Target, mitochondrial phosphatidylglycerophosphatase GEP4 (possibly one domain of it): MNISATLNVFKLFYNPKLCLPQLTIPTFQNLPIPINTSIKAIVVDKDNCISFPHDDKIWPAYEKHWEELKKRYPDNAILIVSNSAGSSDDLDYKQAKLLEDRTGVSVLRHSTKKPGCKDEILQYFYKNKIVEAPNEIAVVGDRLFTDIMMANMMGSYGVWIKNGVKPSRSIFCRLEKSLYNFLKPDQ
Binder, starting design, 93 residues: SSKKVKIIVLYILIYFVFSLYDDDGGYFDFDFDDDDDDDYAEKILSLLEDDDDDDDDDIRKILDLLINLASKSSSSGAGVLIFAAESLISALA

Computed backbone of the complex, before any changes:
């Protein structure tokens, strides 16, 4: 159980817009580069965002786009934040280290799972002098209740990857899509 | 609106009941190897995705499924979730 996400889901009762993204795209391949003129830093999810679920490498079809993203956002401007790699579940941060070697960007080491690690993300980008405010950060991920809620709670730009590398059979992902369709603005 | 609030509460309750079975931080599939738990997820999602979603009967059906699913859990949180679902059924009447 992701205790952080579970506790924060209560916020949807009185602020349901917290799970709504600013941009929705089918896959990582569709991420605009640059994302927009205000963004200086990017938080990127791993599983079903840039990698096949439970894999520790860039999905082969995304390699060119990943290299283009790194060229546009160099020098600590991209941070991978995973609820597996770099989390308390990652023994001696072995997954994080492997993922850093394979992607060429830093993986956050963090004690609280998304959406609860937002302060650690802000501290990273402020310490490295990448951003001056949270609205200069984009969060790219496939989960509304972790990635997009984190973005909105931070005051950052949320990019939802709707389909990912493969369609998820997870009830949580499917429930998130169902709620999104219920909440999304009418014309 | 009262109806919109009821639906949001329903989604929150569904999330919590399935969280009783989630040890993987929300990224594992509910693959129970040919058991009935996969049927609960499909049934609930089917009822939510019905284009005629203004039917309190569909909400009651979902809540009954959630009570059954929560009843199979040995988690200490299951009782609270069953009580919440039963309370919501009473509010529909």
């Amino acid at each position: 159980m992701n205790i952080s996400a579970t506790l924060n889901v209560f916020k949807l009762f009185y602020n349901p817009k917290l799970c709504l993204p600013q941009l929705t795209i089918p896959t990582f391949q569709n991420l605009p580069i640059p994302i927009n003129t205000s963004i200086k830093a990017i938080v990127v999810d791993k599983d079903n965002c840039i990698s096949f679920p439970h894999d520790d490498k860039i999905w082969p079809a995304y390699e060119k786009h990943w290299e283009e993203l790194k060229k546009r956002y160099p020098d600590n401007a991209i941070l991978i934040v995973s609820n597996s790699a770099g989390s308390s579940d990652d023994l001696d941060y072995k997954q994080a280290k492997l993922l850093e070697d394979r992607t060429g960007v830093s993986v956050l080491r963090h004690s609280t799972k998304k959406p609860g690690c937002k302060d650690e993300i802000l501290q990273y980008f402020y310490k490295n002098k990448i951003v001056e405010a949270p609205n200069e950060i984009a969060v790219v991920g496939d989960r509304l209740f972790t990635d997009i809620m984190m973005a909105n709670m931070m005051g950052s730009y949320g990019v939802w990857i709707k389909n990912g590398v493969k369609p998820s059979r997870s009830i949580f992902c499917r429930l998130e899509k169902s709620l999104y369709n219920f909440l999304k603005p009418d014309q | 609106s009262s109806k919109k609030v009821k639906i949001i509460v329903l989604y929150i309750l569904i999330y919590f009941v399935f969280s009783l079975y989630d040890d993987d931080g929300g990224y594992f599939d509910f693959d129970f190897d040919d058991d009935d738990d996969d049927d609960y997820a499909e049934k609930i999602l089917s009822l939510l995705e019905d284009d005629d979603d203004d039917d309190d009967d569909d909400i009651r059906k979902i809540l009954d499924l959630l009570i059954n699913l929560a009843s199979k859990s040995s988690s200490s949180g299951a009782g609270v979730l069953i009580f919440a679902a039963e309370s919501l059924i009473s509010a529909l009447a």

GEP4 removes a phosphate from phosphatidylglycerophosphate on the mitochondrial route to cardiolipin. All structures and binding effects described here were computed; none was measured.

The site on the target was largely greasy. One wall was an N-terminal helix offering Thr6, Val9, Phe10, Leu12, Phe13 and Pro16. The other was a C-terminal helix offering Ile171, Phe172, Leu175, Ser178, Leu179, Phe182 and Leu183, with Arg174 as a charged point among them. Phe145 lay between, and loops at the edge added polar and charged residues such as Asp47, Asp142, Arg143 and Ser170.

The binder's helix 1 ran along both walls. Its Ile12 and Phe16 met the N-terminal helix, its Tyr11 and Phe18 met the C-terminal helix, and its Tyr15 touched both. A loop followed, with Tyr27 near Asp47 and Asp142 of the target. Helix 2 added Leu45, against Ile171 and Arg174, and Glu42, in a salt bridge with Arg174. The starting design was the first reference. A variant replaced the reference only when it was predicted to be better.

### Trial 1: Ile7 to Leu, Tyr11 to Trp, Tyr15 to Phe

Three helix 1 mutations were made together: Ile7 to Leu, Tyr11 to Trp and Tyr15 to Phe. The set was predicted to bind far worse, and the reference stayed. Leu7 kept the contact with the target's Phe182. Trp11 still lay against Leu175, Ser178 and Leu179, but both of Tyr11's hydrogen bonds at Ser178 were gone. Phe15 kept Phe145, Phe172 and Leu175 while losing Thr6 and Val9. The bulk of Trp may have disturbed the packing, though the trial cannot separate the three mutations.

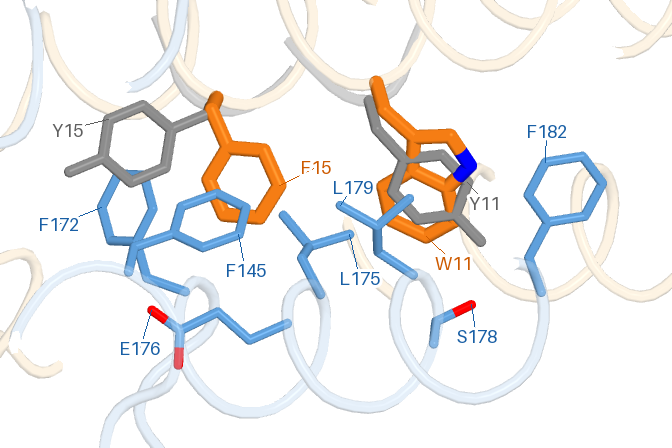
Close-up of Tyr11 to Trp and Tyr15 to Phe, with the old side chains in gray, the new ones in orange and target residues including Phe145, Phe172, Leu175 and Ser178 in blue. Here and below, any dashes link polar atoms that lie close in one sampled model; the discussion ignores those that don't recur across predictions.

### Trial 2: Gly25 to Ile

The single mutation was Gly25 to Ile, in the loop after helix 1. It was predicted to be neutral, so the reference did not change. Gly25 had only grazed the target's Asn2, whereas Ile25 rested on Phe172. The new greasy contact brought no predicted gain, and the contacts do not show why.

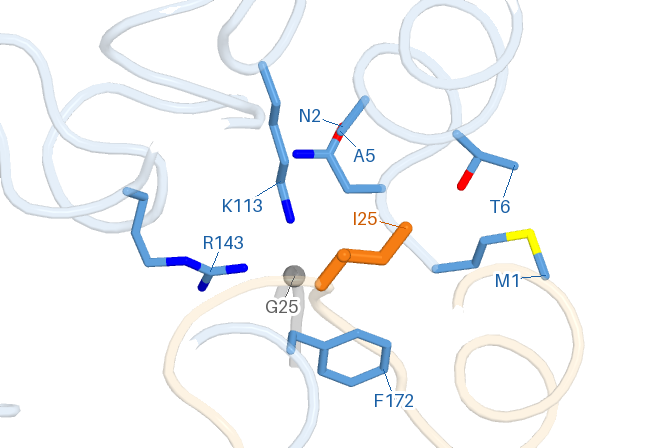
Close-up of Gly25 to Ile, with Asn2, Arg143 and Phe172 among the target residues drawn.

### Trial 3: Phe16 to Pro, Phe30 to Ile, Glu42 to Gln

This trial combined Phe16 to Pro in helix 1, Phe30 to Ile in the loop and Glu42 to Gln in helix 2. The predicted effect was strongly negative, and the reference was retained. Phe16 had filled a greasy spot made by Thr6, Val9 and Phe10, Phe30 had touched Ile171, and Glu42 had paired with Arg174. The variant's placement on the target was too uncertain to read new contacts. Proline tends to break helices, which is a plausible cause, but the other two mutations were not tested apart from it.

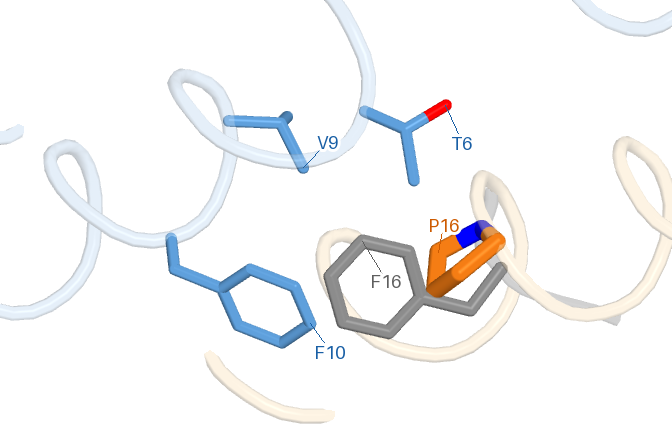
Close-up of Phe16 to Pro, with the target's Thr6, Val9 and Phe10.

### Trial 4: Asp31 to Arg

Asp31 to Arg, in the loop, was tested alone. It was predicted to bind better, and the variant became the new reference. Asp31 had no lasting contact with the target, and Arg31 came near Arg169, a like charge that should not help by itself. Elsewhere, Phe18 and Leu45 both reached Leu175 and Glu49 formed a salt bridge with Arg174, while Ala41 lost Ile171. The direct contact does not explain the gain; relief of charge repulsion within the binder's acid-rich loop is one possibility.

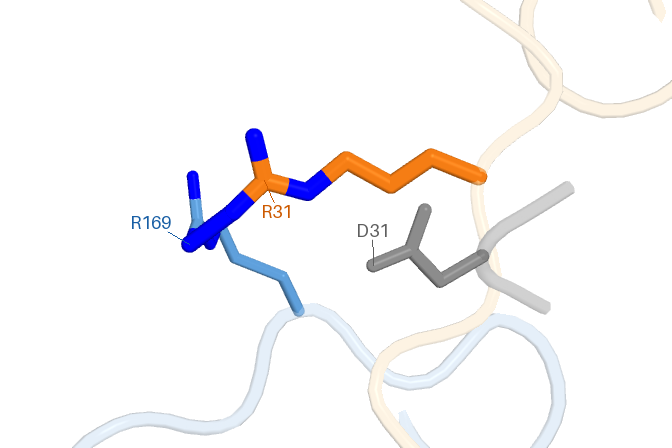
Close-up of Asp31 to Arg, with the target's Arg169.

### Trial 5: Tyr15 to Phe, Phe16 to His, Leu45 to Tyr

Tyr15 to Phe and Phe16 to His in helix 1 were joined by Leu45 to Tyr in helix 2. The combination was predicted to be strongly deleterious, leaving the reference in place. In the reference, Tyr15 touched Thr6, Val9, Phe145, Phe172 and Leu175; Phe16 sat against Thr6, Val9 and Phe10; and Leu45 lay on Ile171, Arg174 and Leu175. No reliable placement emerged for the variant, so its contacts are unknown. His16 is more polar than Phe and may suit its greasy surroundings poorly, but the share of each mutation is unresolved.

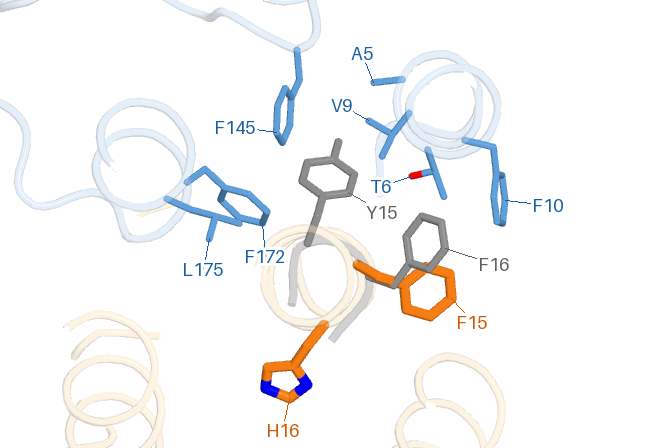
Close-up of Tyr15 to Phe and Phe16 to His, laid onto the earlier design's pose, with target residues including Thr6, Val9, Phe10 and Phe145.

### Trial 6: Tyr27 to Arg, Phe28 to Ile, Leu48 to Lys

The mutations were Tyr27 to Arg and Phe28 to Ile in the loop, and Leu48 to Lys in helix 2. Together they were predicted to bind far more weakly, and the reference was unchanged. Tyr27 had rested on Asp47 and Asn48 and hydrogen-bonded to Asp142; Arg27 lay against His54 instead. Ile28 lost Phe28's contact with Phe172. Leu48 had lightly touched Leu175 and Ser178, and Lys48 grazed only Ser178. Tyr15, Phe18 and Leu45 all lost Leu175 as well, so weaker greasy packing there may have contributed.

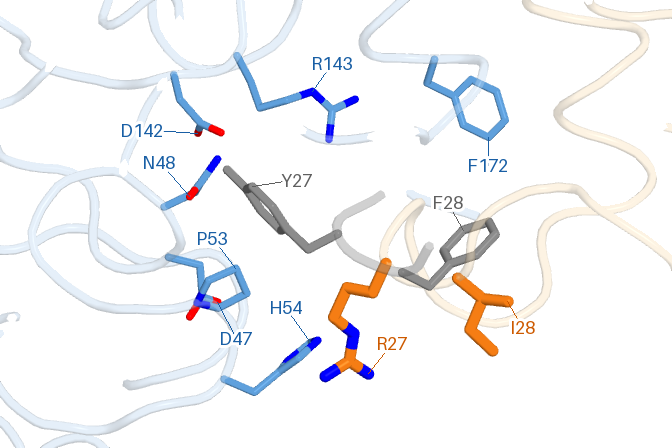
Close-up of Tyr27 to Arg and Phe28 to Ile, with Asp47, His54, Asp142 and Phe172 among the target residues drawn.

### Trial 7: Tyr27 to Glu, Phe30 to Ile, Asp54 to Tyr

Here Tyr27 to Glu and Phe30 to Ile, both in the loop, were combined with Asp54 to Tyr, in a later loop. The set was predicted to bind better, and all three mutations passed into the new reference. Glu27 gave up Tyr27's hydrogen bond to Asp142, touched Asn83 and sat near Asp47, a like charge. Phe30 had only brushed Ile171, while Ile30 lay on both Ile171 and Phe172. Tyr54 made slight contact with Ser178, where Asp54 had made none that lasted. Phe28 moved from Phe172 to His54. The greasy contacts of Ile30 suit the site, but the gain belongs to the set, since no variant isolated its source.

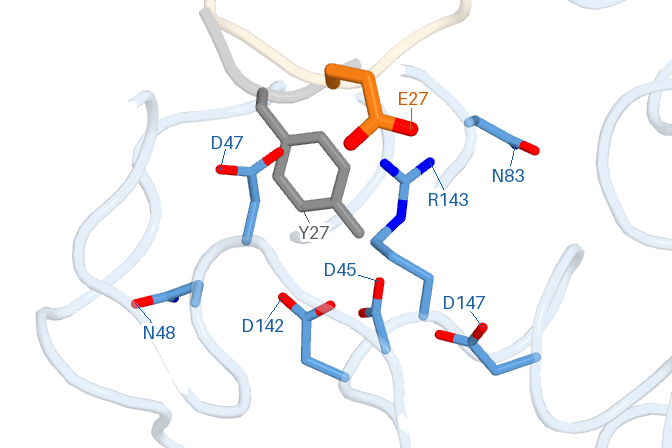
Close-up of Tyr27 to Glu, with Asp47, Asn83 and Asp142 among the target residues drawn.

### Trial 8: Arg31 to Asn

Arg31 to Asn revisited the loop position changed in trial 4. The predicted effect was neutral, and the reference kept Arg31. Neither side chain had a lasting contact with the target. Tyr11 gained a hydrogen bond to the backbone of Ser178, while Phe16 lost Val9. That an uncharged residue did as well as Arg suggests that losing Asp31's negative charge mattered more than gaining a positive one.

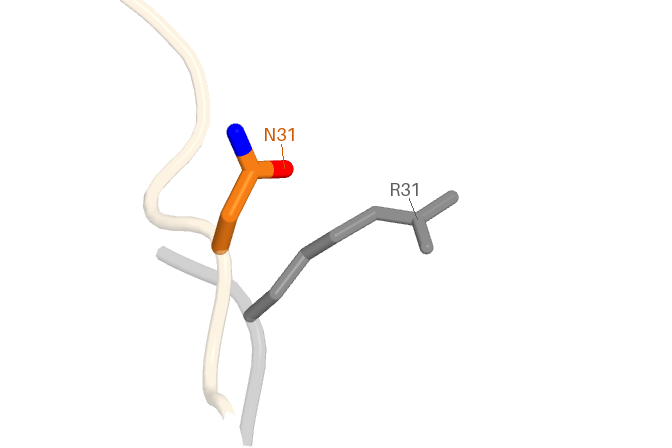
Close-up of Arg31 to Asn, with no target residue close enough to be drawn.

### Trial 9: Leu45 to Ile

Leu45 to Ile, in helix 2, was made alone. It was predicted to bind about as well as the reference, which was not replaced. Ile45 touched the same three target residues as Leu45: Ile171, Arg174 and Leu175. Val5 also gained contact with Phe13. The two side chains are alike in size and greasiness, which probably explains the even result.

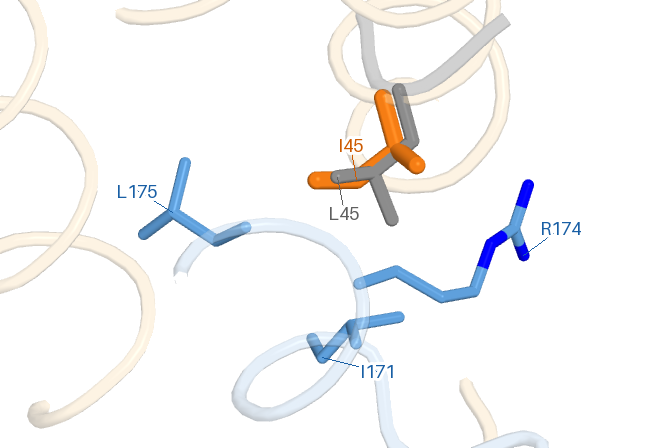
Close-up of Leu45 to Ile, with the target's Ile171, Arg174 and Leu175.

### Trial 10: Tyr11 to Phe, Glu27 to Gln, Asp52 to Thr

Tyr11 to Phe in helix 1, Glu27 to Gln in the loop and Asp52 to Thr in the loop after helix 2 were tested together. No clear change in binding was predicted, and the reference stood. Phe11 kept Leu175, Ser178 and Leu179 but lost the hydrogen bond to Ser178. Gln27 no longer placed a like charge beside Asp47, though it touched Asp47 and Asn83 only lightly. Thr52 rested on Asn181 and Phe182. The aromatic ring at position 11 may matter more than its hydroxyl, although gains elsewhere could have hidden a loss.

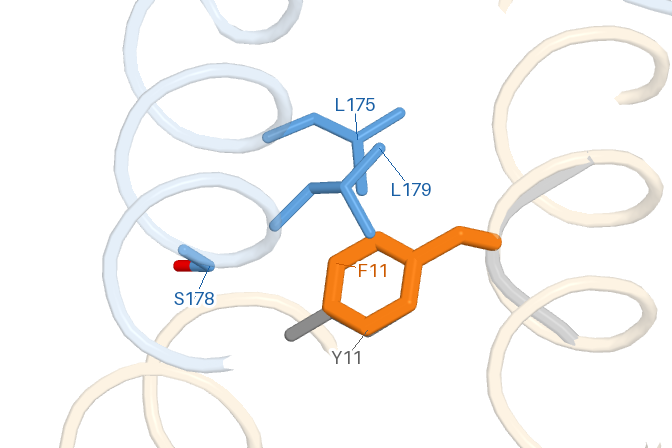
Close-up of Tyr11 to Phe, with the target's Leu175, Ser178 and Leu179.

### Trial 11: Leu45 to Ser

The one mutation was Leu45 to Ser, in helix 2. It was predicted to be deleterious, and the reference remained. Leu45 had rested firmly on Ile171, Arg174 and Leu175; Ser45 only skimmed the first two and lost the third. Phe18 also lost Leu175 and Ile30 lost Ile171, while Ala41 gained Ile171. Ser is small and polar, so it probably left this greasy spot poorly filled.

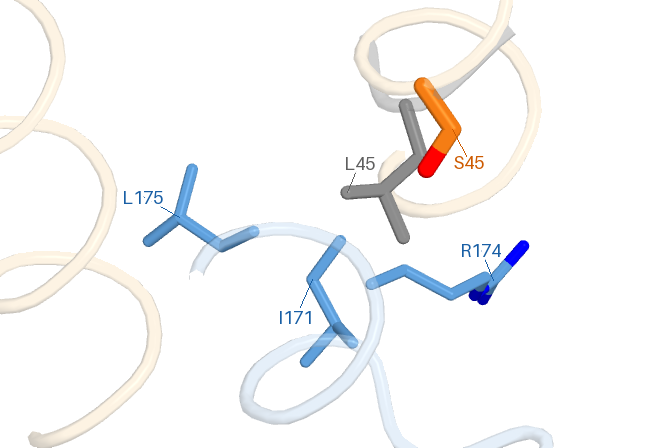
Close-up of Leu45 to Ser, with the target's Ile171, Arg174 and Leu175.

### Trial 12: Lys4 to Tyr, Ile7 to Met, Val9 to Ile

Three mutations fell near the start of helix 1: Lys4 to Tyr, Ile7 to Met and Val9 to Ile. Their joint effect was predicted to be neutral, and none was carried forward. Lys4 had touched Phe182, and Tyr4 added Pro16 and Leu183. Met7 kept Phe182, and Ile9 kept Phe13. Tyr11 gained contact with Phe182 and a hydrogen bond to the backbone of Ser178. Greasy side chains were evidently tolerated here, but the contacts do not explain why the additions brought no predicted gain.

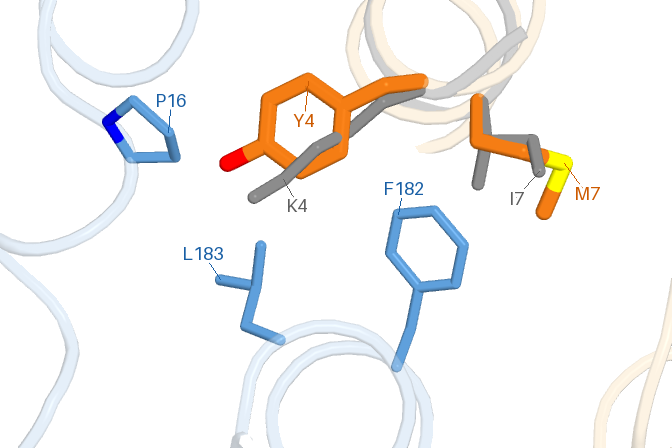
Close-up of Lys4 to Tyr and Ile7 to Met, with the target's Pro16, Phe182 and Leu183.

### Trial 13: Ile8 to Glu, Phe16 to Asn, Leu45 to Asn

Ile8 to Glu and Phe16 to Asn in helix 1 were paired with Leu45 to Asn in helix 2. The variant was predicted to bind far worse, so the reference held. Ile8 had touched Pro16, Phe16 had met Thr6, Val9 and Phe10, and Leu45 had covered Ile171, Arg174 and Leu175. The variant could not be placed dependably, so its new contacts cannot be described. All three mutations put polar or charged groups where greasy ones had been, a likely cause taken together.

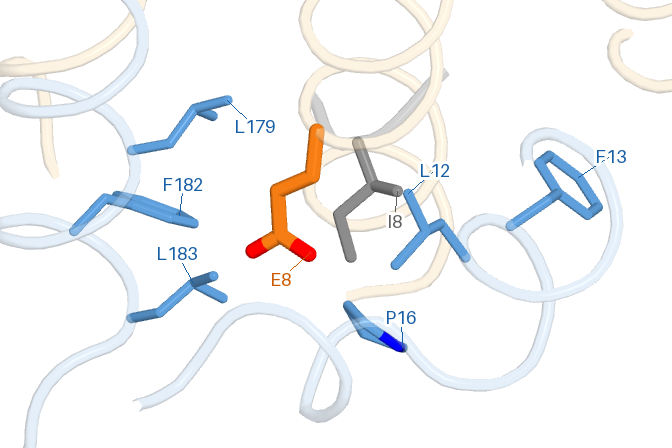
Close-up of Ile8 to Glu, with Phe13, Pro16, Phe182 and Leu183 among the target residues drawn.

### Trial 14: Phe18 to Trp

Phe18 to Trp, near the end of helix 1, was made alone. It was predicted to be strongly deleterious, and the reference kept Phe18. Trp18 still lay on Ile171 and Phe172 but lost Leu175. Nearby, Ser19 lost Met1, Phe28 lost His54 and Ile30 lost Ile171, while Ile8 gained Leu183. Trp is larger than Phe, and the scattered losses suggest that the space was too tight for it.

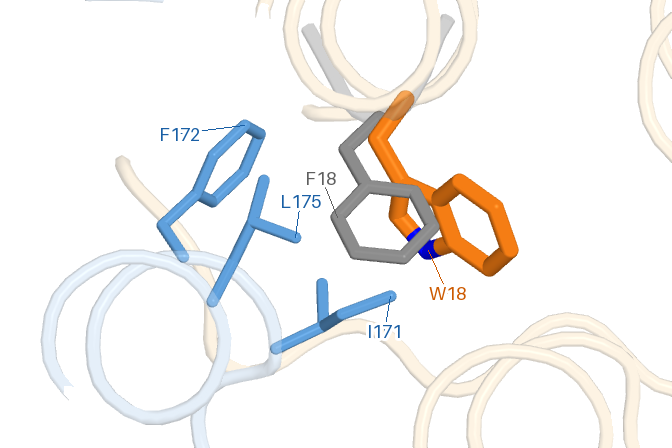
Close-up of Phe18 to Trp, with the target's Ile171, Phe172 and Leu175.

### Trial 15: Phe28 to His

Phe28 to His, in the loop, was the only mutation. It was predicted to be neutral, and the reference was kept. Phe28 had rested on the target's His54; His28 did the same and added a hydrogen bond to it. Val5 gained Phe13, and Tyr11 gained a hydrogen bond to the backbone of Ser178. His is also aromatic, which may be why it could stand in for Phe at this edge of the site.

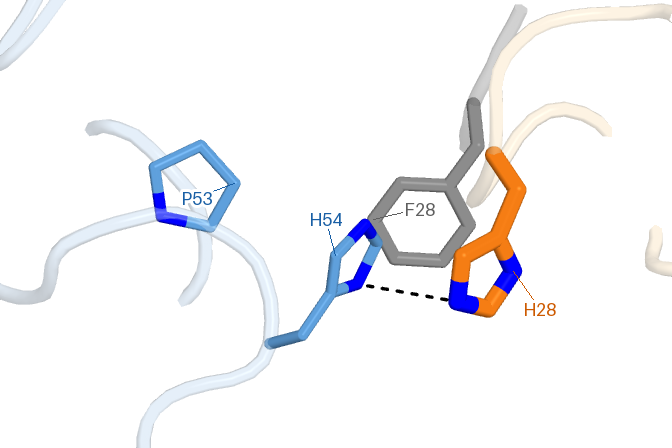
Close-up of Phe28 to His, with the target's Pro53 and His54.

### Trial 16: Leu45 to Asp

Leu45 to Asp placed an acid in helix 2. The predicted effect was strongly negative, and the reference stayed with Leu45. Asp45 formed a salt bridge with Arg174 but lost Ile171 and Leu175. Phe18 also lost Leu175, Gly26 lost its backbone hydrogen bond to Arg143, and Glu42 lost its own salt bridge with Arg174. The new charge pair probably could not repay the lost greasy contact, especially with Glu42 already serving Arg174.

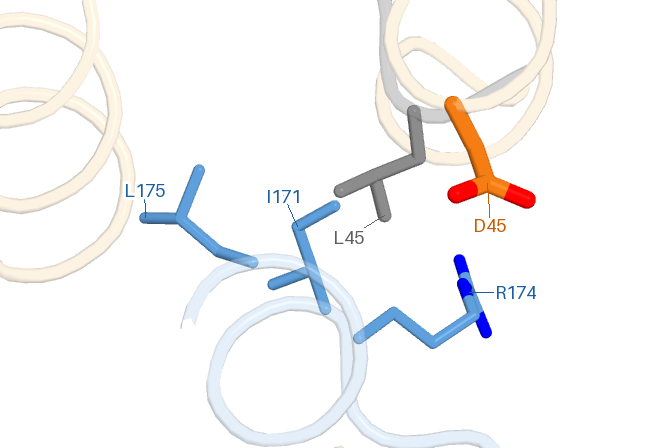
Close-up of Leu45 to Asp, with the target's Ile171, Arg174 and Leu175.

### Trial 17: Ile12 to Phe, Tyr15 to Trp, Phe28 to Tyr

Ile12 to Phe and Tyr15 to Trp in helix 1 were combined with Phe28 to Tyr in the loop. The set was predicted to bind far more weakly, and the reference was not replaced. Phe12 kept Val9, Leu12 and Phe13 and added Phe10. Trp15 gained a hydrogen bond to Thr6 and contact with Glu176, but lost Ala5 and Val9. Tyr28 stayed on His54. Added bulk in helix 1 may have strained the fit, though the mutations were not separated.

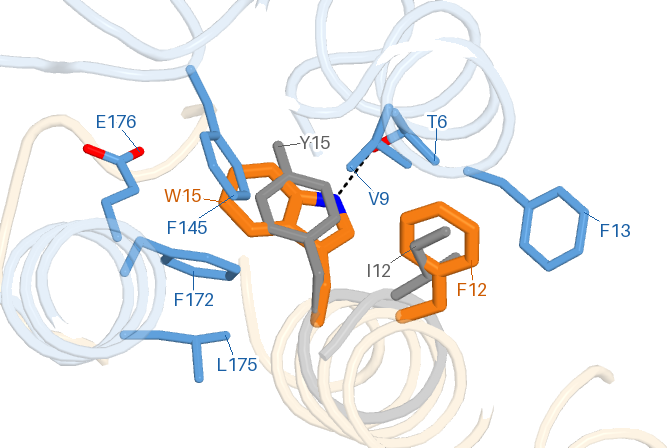
Close-up of Ile12 to Phe and Tyr15 to Trp, with Thr6, Val9, Phe13 and Phe145 among the target residues drawn.

### The final design

The best design was the reference set in trial 7. It carried Asp31 to Arg, Tyr27 to Glu, Phe30 to Ile and Asp54 to Tyr, and was predicted to bind better than the starting design.

Final design: SSKKVKIIVLYILIYFVFSLYDDDGGEFDIRFDDDDDDDYAEKILSLLEDDDDYDDDDIRKILDLLINLASKSSSSGAGVLIFAAESLISALA

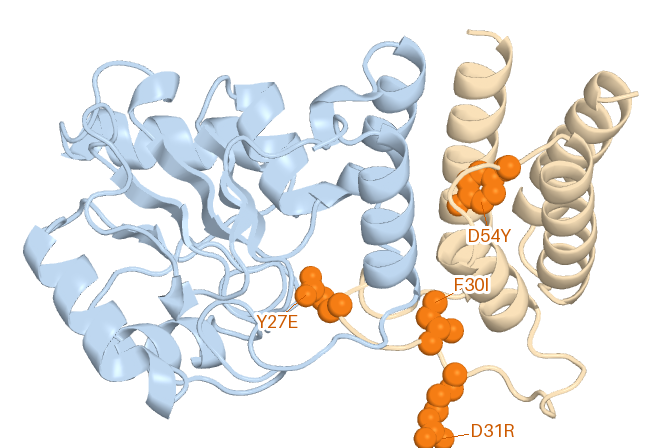
The whole final complex, with the target in pale blue, the binder in pale orange and the side chains that differ from the start as orange spheres.

### What this target wants from a binder

The predictions favor a greasy, closely fitted helix 1 lying between the target's two helical walls. Position 18 gives the clearest size limit: Phe was favored, and Trp alone was strongly disfavored. Tyr15 and Phe16 touch much of the N-terminal wall and are best kept, but their replacements were only tested in combinations. At position 11, Phe appeared in a neutral set and Trp in a poor one, which hints at an aromatic ring of limited size.

Position 45 in helix 2 is the best-tested lesson. It wants a medium-sized greasy side chain against Ile171 and Leu175: Leu and Ile were predicted to be equivalent, Ser was worse and Asp far worse, even with a salt bridge to Arg174. That arginine is better left to Glu42 and Glu49 at the edge.

The loop is more forgiving. Position 31 favors losing Asp, with Arg and Asn about equal, and position 28 accepts Phe or His. Glu27, Ile30 and Tyr54 came as a successful set, so their separate worth remains open. What the predictions warn against is polar or charged groups in the greasy center, and extra bulk where helix 1 is already tightly packed.